The target is the bacterial toxin HicA: MDYSPKRLMKVLEENGWELDRIKSSHHIFKHSETGRTVPIPVHGNRDLGKGLFYKILKQTGINREDL

The starting binder is a nanobody, numbered sequentially along its chain: QVQLVESGGGLVQAGGSLRLSCAASGRTSSIKLIGWFRQAQGKEREFVATIFIVLEATYYTNSVKGRFTISRDDATNTVYLQMNSLKPEDTAIYYCAARRGYGTTPSTDADAYDYWGQGTQVTVSS

Modelled complex:
């Protein structure tokens, strides 16, 4: 299973989120319509792991069953 | 599959209030956007209000701002539209609509929504 930041960021973009800024090791995504933000930790190509990946989906309102 | 059932419509005098309910049933955990649209006789369906469930944001068309409030009860999977200071021009069939996820289509666009209720009539007499 691909739990990479690259995949997560693509999923976010498909759901109305866009990269807002980079702060330290975090890519801050902003939901364009609502203005809400979510930080994504990015350390090279390191996998986020299943737990963190799904936690971020939950926080951003993205249905994991739709992936 | 998701079913939406509107209720709470009726006849009310101008200046009065009504509270519409949209009860969602079925596989509702995927629903992230619920909104209200209305259609007056002889007119096109228009956006009224919407709520983003997880993000907890709300939006209203300009003609109802300050008079209508959209809210959600998590325990009952029900979204409400509190309509105060009603005017004859608010007379319409009110439809509840729901979307899986957020997507990129604006929440004010009827095309953003996957499921629709059958509608409830609101009639505001002068």
């Amino acid at each position: 299973m691909d739990y990479s930041p690259k995949r997560l960021m693509k999923v976010l973009e498909e759901n109305g989120w866009e990269l807002d800024r980079i702060k330290s090791s975090h890519h801050i995504f902003k939901h364009s319509e609502t203005g809400r933000t979510v930080p994504i930790p990015v350390h090279g190509n390191r996998d986020l792991g299943k737990g963190l990946f799904y936690k971020i989906l939950k926080q951003t309102g993205i249905n994991r069953e739709d992936l | 599959q998701v079913q939406l059932v509107e209720s709470g419509g009726g006849l009310v005098q101008a200046g009065g209030s009504l509270r519409l309910s949209c009860a969602a049933s079925g596989r509702t955990s995927s629903i992230k956007l619920i909104g209200w649209f209305r259609q007056a006789q002889g007119k096109e369906r228009e956006f009224v209000a919407t709520i983003f469930i997880v993000l907890e944001a709300t939006y209203y068309t300009n003609s109802v701002k300050g008079r209508f409030t959209i809210s959600r009860d998590d325990a009952t999977n029900t979204v409400y539209l509190q309509m105060n200071s009603l005017k004859p021009e608010d007379t319409a069939i009110y439809y509840c609509a729901a979307r899986r996820g957020y997507g990129t289509t604006p929440s004010t666009d009827a095309d953003a929504y996957d499921y629709w209720g059958q509608g409830t009539q609101v009639t505001v007499s002068s």

All the structures and binding outcomes here are computed predictions, not measurements.

## Lys32Thr

Lys32, in the binder's CDR1, rests against the target's Gly61 and hydrogen bonds to its Asn63. Is Lys32Thr a predicted improvement or a regression from the starting design?

A large regression, with no reliable placement on the target. Threonine may be too short to reach this target loop. The starting design remains the parent, the best so far, on which the next variant is built.

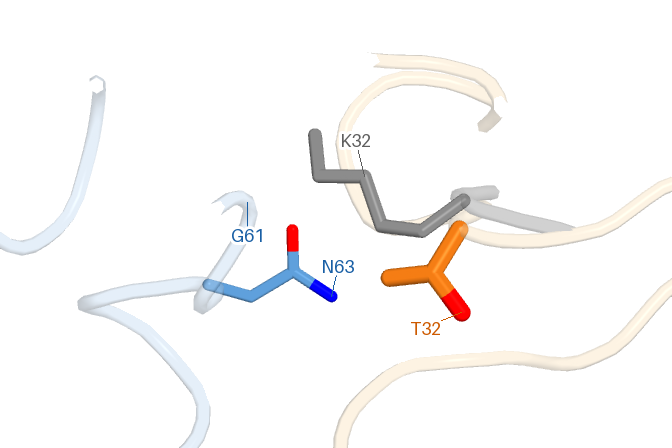
Lys32Thr laid onto the earlier pose near Gly61 and Asn63, with the old side chain gray, the new one orange and target residues blue. Each close-up shows one of several predicted models, with close polar atoms joined by dashes; only those that persist from model to model count as bonds in the text.

## Tyr59Phe

Tyr59, in CDR2, lies against the target's Glu33 and Thr34 and hydrogen bonds to the Glu33 backbone. Is the Tyr59Phe variant predicted to bind more strongly than the parent?

Yes, and it becomes the parent. The ring keeps only the Thr34 contact. The hydroxyl's bond perhaps did not repay the cost of shedding water.

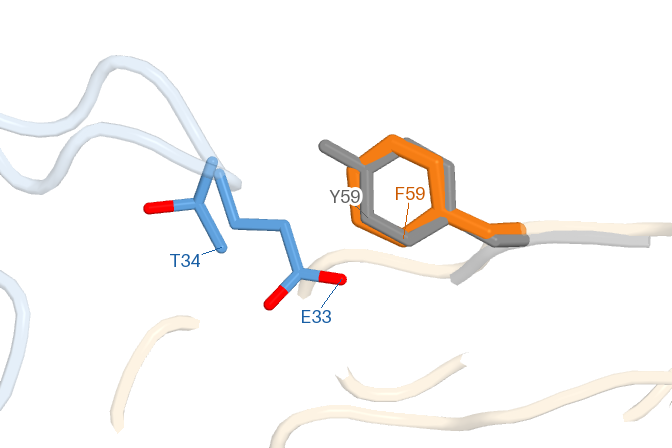
Tyr59Phe beside the target's Glu33 and Thr34.

## Tyr102Asn

Tyr102, in CDR3, leans on the target's Gly61. Can I order Tyr102Asn without worrying about losing binding?

Yes, binding is predicted to improve, and the replacement is kept. Asn102 meets the target's Asn15 and Asn63, hydrogen bonding to the latter's backbone.

The wider interface shifts too. Binder Arg27 gains a salt bridge to target Glu65, binder Leu55 reaches target Thr60, and binder Gly103 switches its backbone bond from target Gly16 to Asn15. Binder Ser30 and Lys32 lose their bonds to Asn63. A small polar residue seems to let the nanobody settle differently.

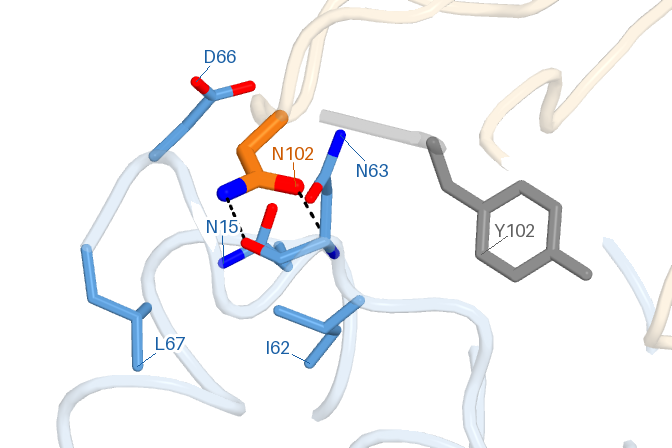
Tyr102Asn, with the old binder laid onto the new pose, near the target's Asn15, Ile62, Asn63, Asp66 and Leu67.

## Leu55Phe

Leu55, in CDR2, nestles among the target's Trp17, His31, Thr34, Arg36 and Thr60, and its backbone hydrogen bonds to Arg36. Is Leu55Phe likely to harm binding?

Yes, the predicted harm is large, so leucine stays. Phenylalanine keeps the same partners, while binder Glu56 loses a backbone bond to Arg36 and binder Arg100 gains one to target Asn63. These changes hardly explain the drop, though the rigid ring may fit the pocket poorly.

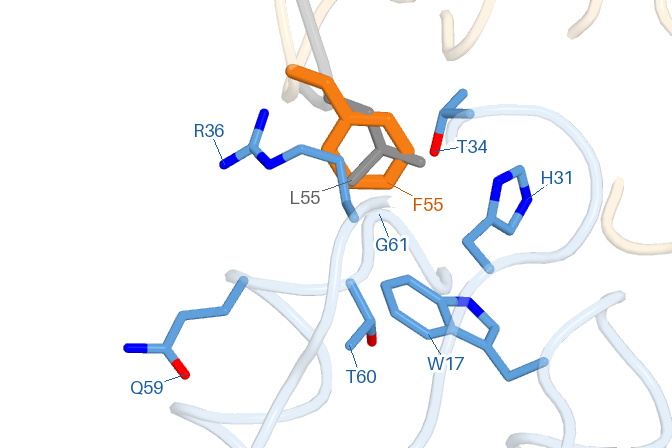
Leu55Phe among the target's Trp17, His31, Thr34, Arg36, Gln59, Thr60 and Gly61.

## Ser107Lys

Ser107, in CDR3, hydrogen bonds to the target's Glu33 through both backbone and side chain. In predicted binding, is Ser107Lys an improvement or a regression?

A severe regression: the complex has no dependable arrangement, and the parent stands. Lysine offers a complementary charge, but probably cannot reproduce serine's close-range bonding.

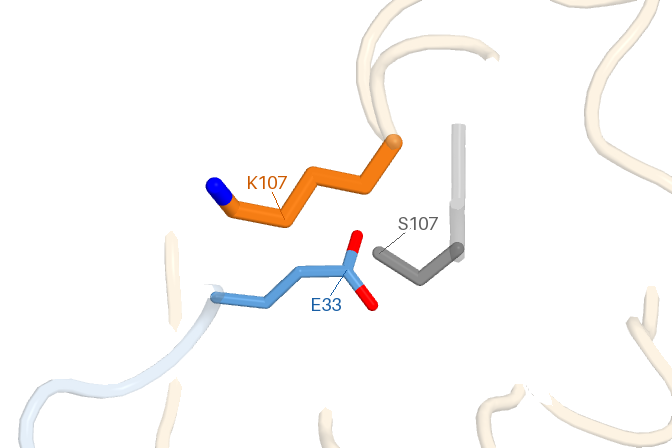
Ser107Lys beside the target's Glu33.

## Gly103Asp

The backbone of Gly103, in CDR3, hydrogen bonds to Asn15 at the end of a target helix. Is Gly103Asp expected to be a stronger binder than the parent?

No, far weaker, and it is dropped. Where the variant sits becomes uncertain. There may be no room for a side chain here, and the target's nearby Glu14 could also repel an acid.

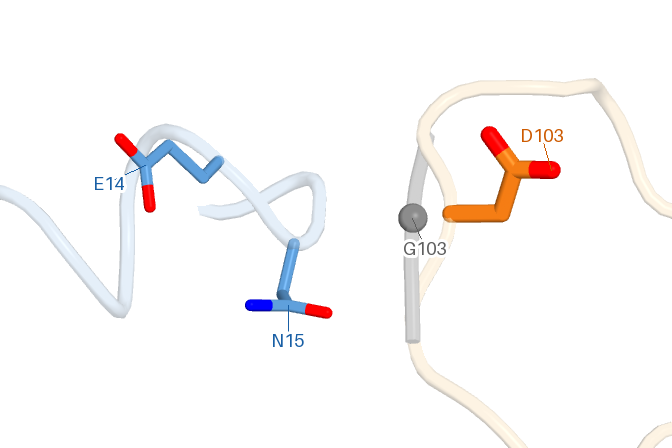
Gly103Asp laid onto the earlier pose, near the target's Glu14 and Asn15.

## Pro106Ile

Pro106, in CDR3, only grazes the target's Glu33. Can I order Pro106Ile and expect to keep binding?

No, predicted binding falls sharply, with no trustworthy docking position, so proline stays. So faint a contact cannot explain the loss. Proline's rigid backbone may shape the loop that presents neighboring Ser107.

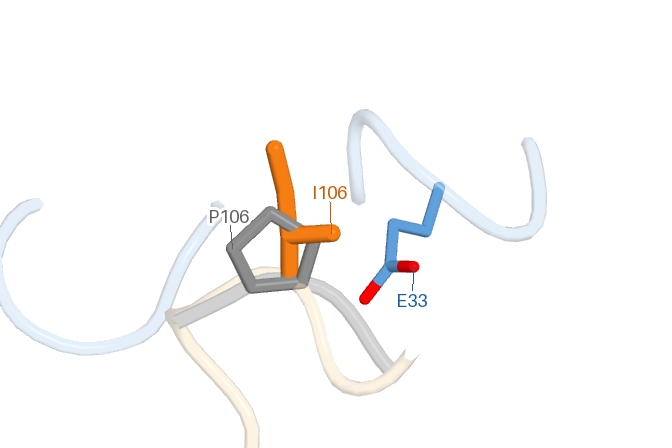
Pro106Ile laid onto the earlier pose, near the target's Glu33.

## Lys32Leu

In the current parent, binder Lys32 just brushes the target's Asn15, Gly61 and Ile62. Is Lys32Leu likely to be harmful?

No, it is predicted to be neutral, and the parent is unchanged. Leucine rests on Gly61, and the backbones of binder Ser30 and Arg100 gain bonds to target Asn63. Reach may matter more than charge here, although threonine was tried in a different parent.

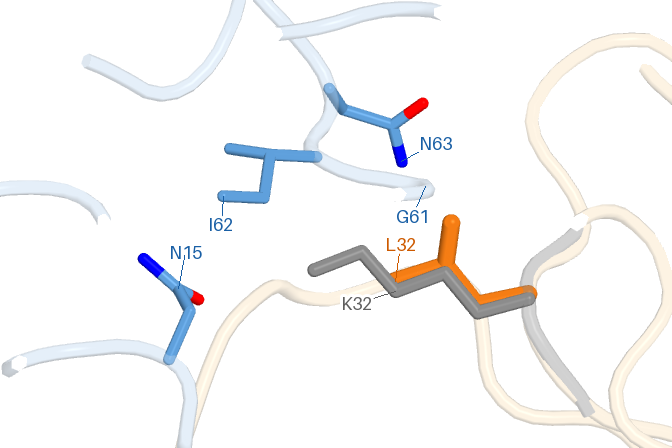
Lys32Leu near the target's Asn15, Gly61, Ile62 and Asn63.

## Gly101Arg

Gly101, in CDR3, has no lasting contact with the target. Does Gly101Arg improve or worsen predicted binding?

It improves it, and this variant becomes the parent. Arginine makes only glancing contact with the target's Asp66, too little to explain the gain. Attraction to the acidic loop or a less floppy CDR3 might contribute.

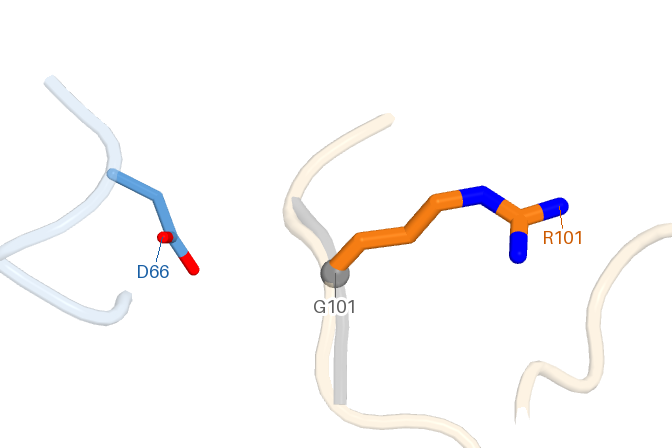
Gly101Arg near the target's Asp66.

## Phe59Tyr and Asn102Tyr

Binder Phe59 lies against target Thr34, while binder Asn102 touches target Asn15 and bonds to the Asn63 backbone. With Phe59Tyr and Asn102Tyr restoring both tyrosines, is the variant predicted to bind more strongly?

No, much more weakly, so neither is kept. Tyr59 bonds to the target's Glu33 backbone again, and Tyr102 returns to target Gly61. Binder Lys32 regains Gly61 and Asn63, and binder Arg101 settles against target Asp66. However, binder Arg27 loses its salt bridge, and binder Gly103 and Thr104 let go of Asn15. The loss agrees with the earlier single replacements, but cannot be divided between the two.

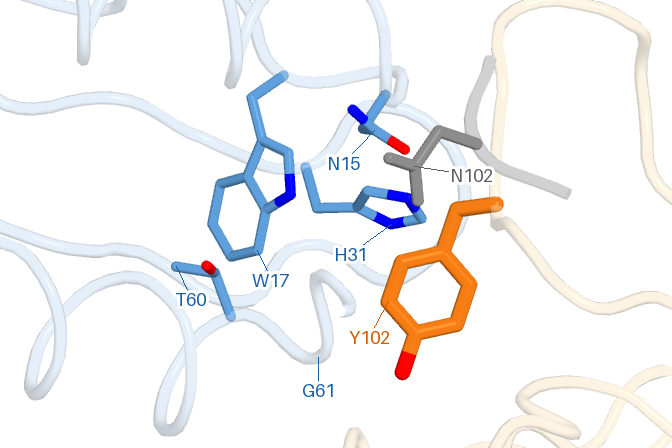
Asn102Tyr, with the old binder laid onto the new pose, near the target's Asn15, Trp17, His31, Thr60 and Gly61.

## Leu55Gln

Binder Leu55 still fills the pocket formed by the target's Trp17, His31, Thr34, Arg36 and Thr60. Can I order Leu55Gln without risking binding?

No, a steep drop is predicted, and the parent stays. Glutamine keeps Thr34 and Arg36, including the backbone bond, but loses Trp17, His31 and Thr60. A polar amide is probably a poor partner for this partly aromatic pocket.

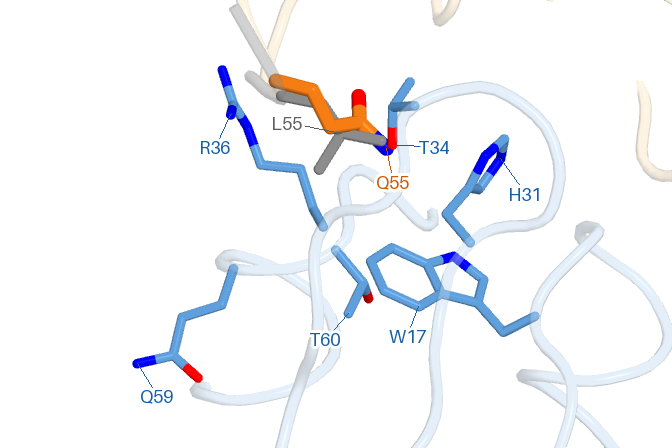
Leu55Gln near the target's Trp17, His31, Thr34, Arg36, Gln59 and Thr60.

## Leu55Ala

Leu55Ala trims the same binder leucine, which spans the target pocket from Trp17 to Arg36, down to a methyl group. Is that likely to hurt?

Yes, predicted binding is weaker, though less drastically than with glutamine or phenylalanine, and leucine is retained. Alanine touches only Thr34 and Arg36 and lacks the backbone bond, while binder Phe59 loses Thr34. Underfilling the pocket seems to cost less than offering an ill-suited group.

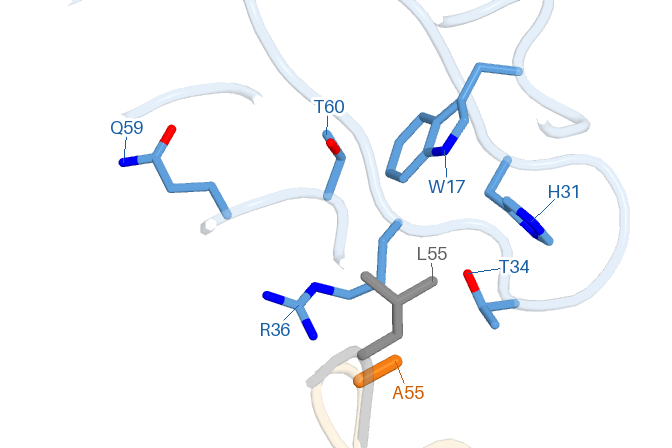
Leu55Ala near the target's Trp17, His31, Thr34, Arg36, Gln59 and Thr60.

## Leu55His and Arg100His

Binder Leu55 occupies the Trp17 pocket. Arg100, in CDR3, forms salt bridges with the target's Glu65 and Asp66 and a backbone bond to its Asn63. Are Leu55His and Arg100His together a predicted improvement or a regression?

A large regression, and both are discarded. His55 keeps Arg36 and bonds to the target's Gln59 backbone, but leaves the rest of the pocket. His100 keeps only its backbone bond, while binder Phe59 gains contact with target Glu33. Lost packing, lost salt bridges or both could be responsible.

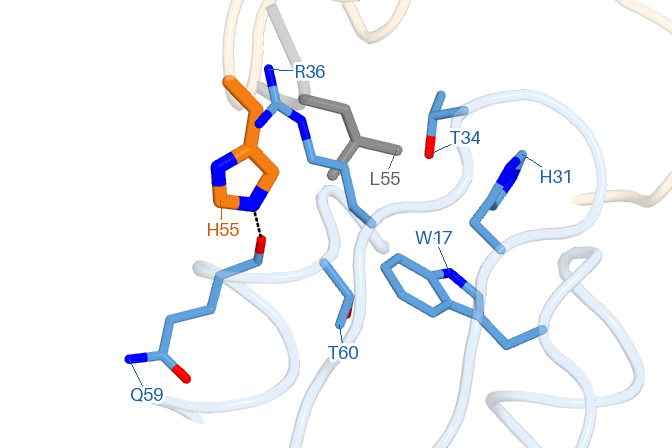
Leu55His near the target's Trp17, His31, Thr34, Arg36, Gln59 and Thr60.

## Gly103Leu

Binder Gly103 still holds the target's Asn15 through its backbone. Does Gly103Leu make a stronger predicted binder than the parent?

No, a far weaker one, so glycine stays. Leucine skims the target's Glu14 and Asn15, and the hydrogen bond is gone. Since acidic and nonpolar replacements both fare badly, the position probably needs glycine's small size or backbone freedom.

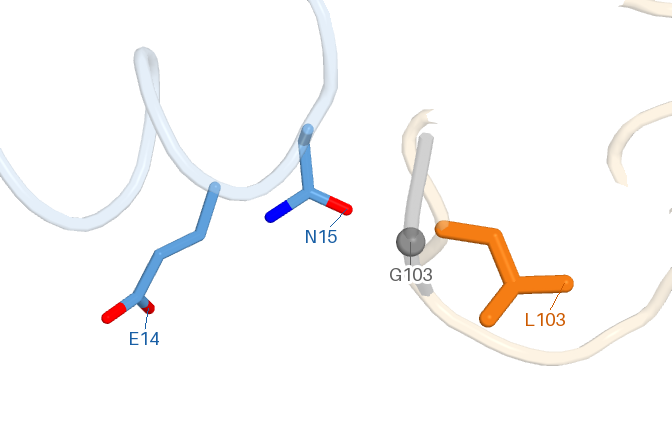
Gly103Leu beside the target's Glu14 and Asn15.

## Arg27Tyr

Arg27, in CDR1, makes a salt bridge with the target's Glu65. Can I order Arg27Tyr without worrying about binding?

Yes, binding is expected to hold steady, and with no gain the parent stays. Tyrosine hydrogen bonds to Glu65, while binder Arg100 loses its own salt bridge to that residue. A neutral donor appears to be enough here.

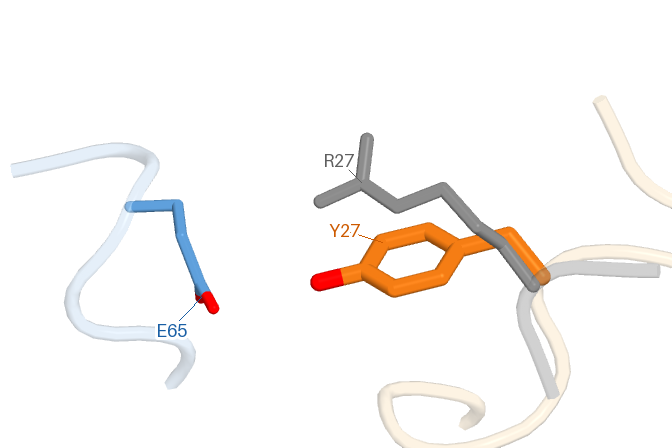
Arg27Tyr beside the target's Glu65.

## Thr58Ile and Thr104Lys

Thr58, in CDR2, makes no steady contact, while Thr104, in CDR3, rests on the target's Glu14 and Asn15. Are Thr58Ile and Thr104Lys together likely to be harmful?

No, they are predicted to help, and both are carried forward. Ile58 stays clear of the target, and Lys104 extends its position's contacts to target Gly16. Binder Leu55 no longer presses against target Arg36, nor binder Asn102 against Asn15. Lysine may suit this acidic helix end, but isoleucine could steady CDR2, so neither can be credited alone.

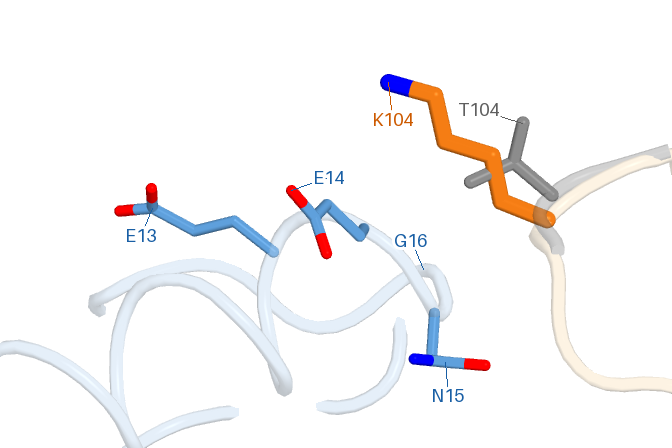
Thr104Lys near the target's Glu13, Glu14, Asn15 and Gly16.

## Ser30Asn

Ser30, in CDR1, hydrogen bonds through its backbone to the target's Asn63. Is Ser30Asn an improvement or a regression in predicted binding?

Neither; it performs on par, and serine stays. Asparagine keeps the backbone bond, lies against Asn63 and adds a hydrogen bond to target Glu65. The new bond may merely replace one to water.

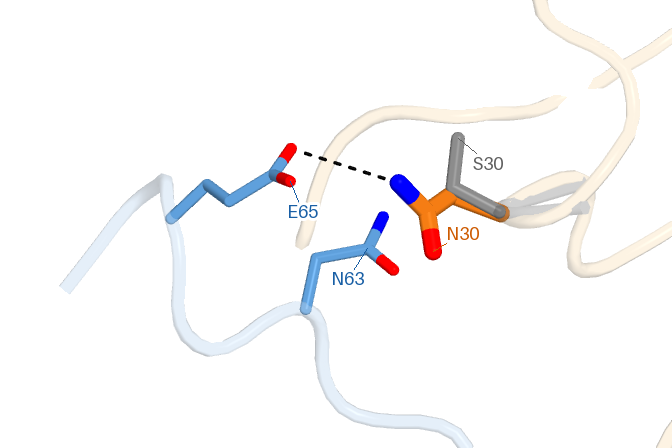
Ser30Asn beside the target's Asn63 and Glu65.

## What HicA wants from a binder

The best design carries Thr58Ile, Tyr59Phe, Gly101Arg, Tyr102Asn and Thr104Lys, and is predicted to bind far better than the start, with a confidently modelled interface: QVQLVESGGGLVQAGGSLRLSCAASGRTSSIKLIGWFRQAQGKEREFVATIFIVLEAIFYTNSVKGRFTISRDDATNTVYLQMNSLKPEDTAIYYCAARRRNGKTPSTDADAYDYWGQGTQVTVSS

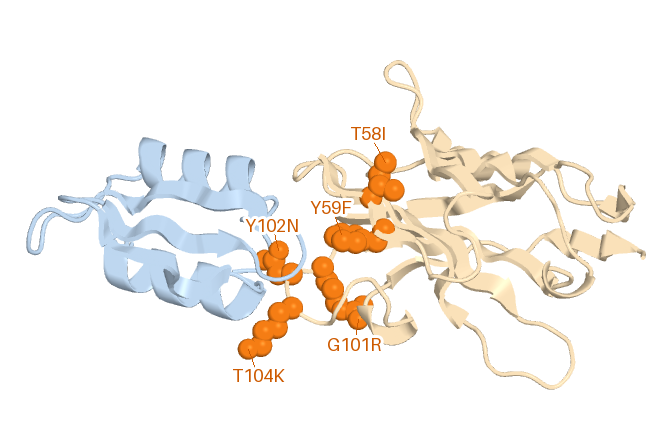
The whole final complex, with the target pale blue, the binder pale orange and the side chains that differ from the start as orange spheres.

In CDR2, the predictions favor a medium-sized aliphatic residue at binder position 55, where leucine fits against the target's Trp17, His31, Thr34 and Thr60 and bonds to Arg36 through its backbone. Position 59 does better with phenylalanine than tyrosine. Binder Phe52, Val54 and Ala57 complete this nonpolar face, though they were never varied.

In CDR3, they favor small residues and close hydrogen bonds: binder Asn102 to the target's Asn63 backbone, Gly103 to Asn15 and Ser107 to Glu33, with Pro106 probably holding the loop's shape. Positive charge near the target's acidic patches also appears welcome. Arg101 helps on its own, whereas Lys104 improves the prediction only as tested, alongside Ile58, and Arg100, which pairs with target Glu65, was never replaced alone.

CDR1 is more forgiving, accepting tyrosine at 27, asparagine at 30 and leucine at 32 without predicted gain. The predictions argue against threonine at 32, a polar, aromatic or tiny residue at 55, a bulky ring at 102, a side chain at 103, and disturbing the proline and serine at 106 and 107.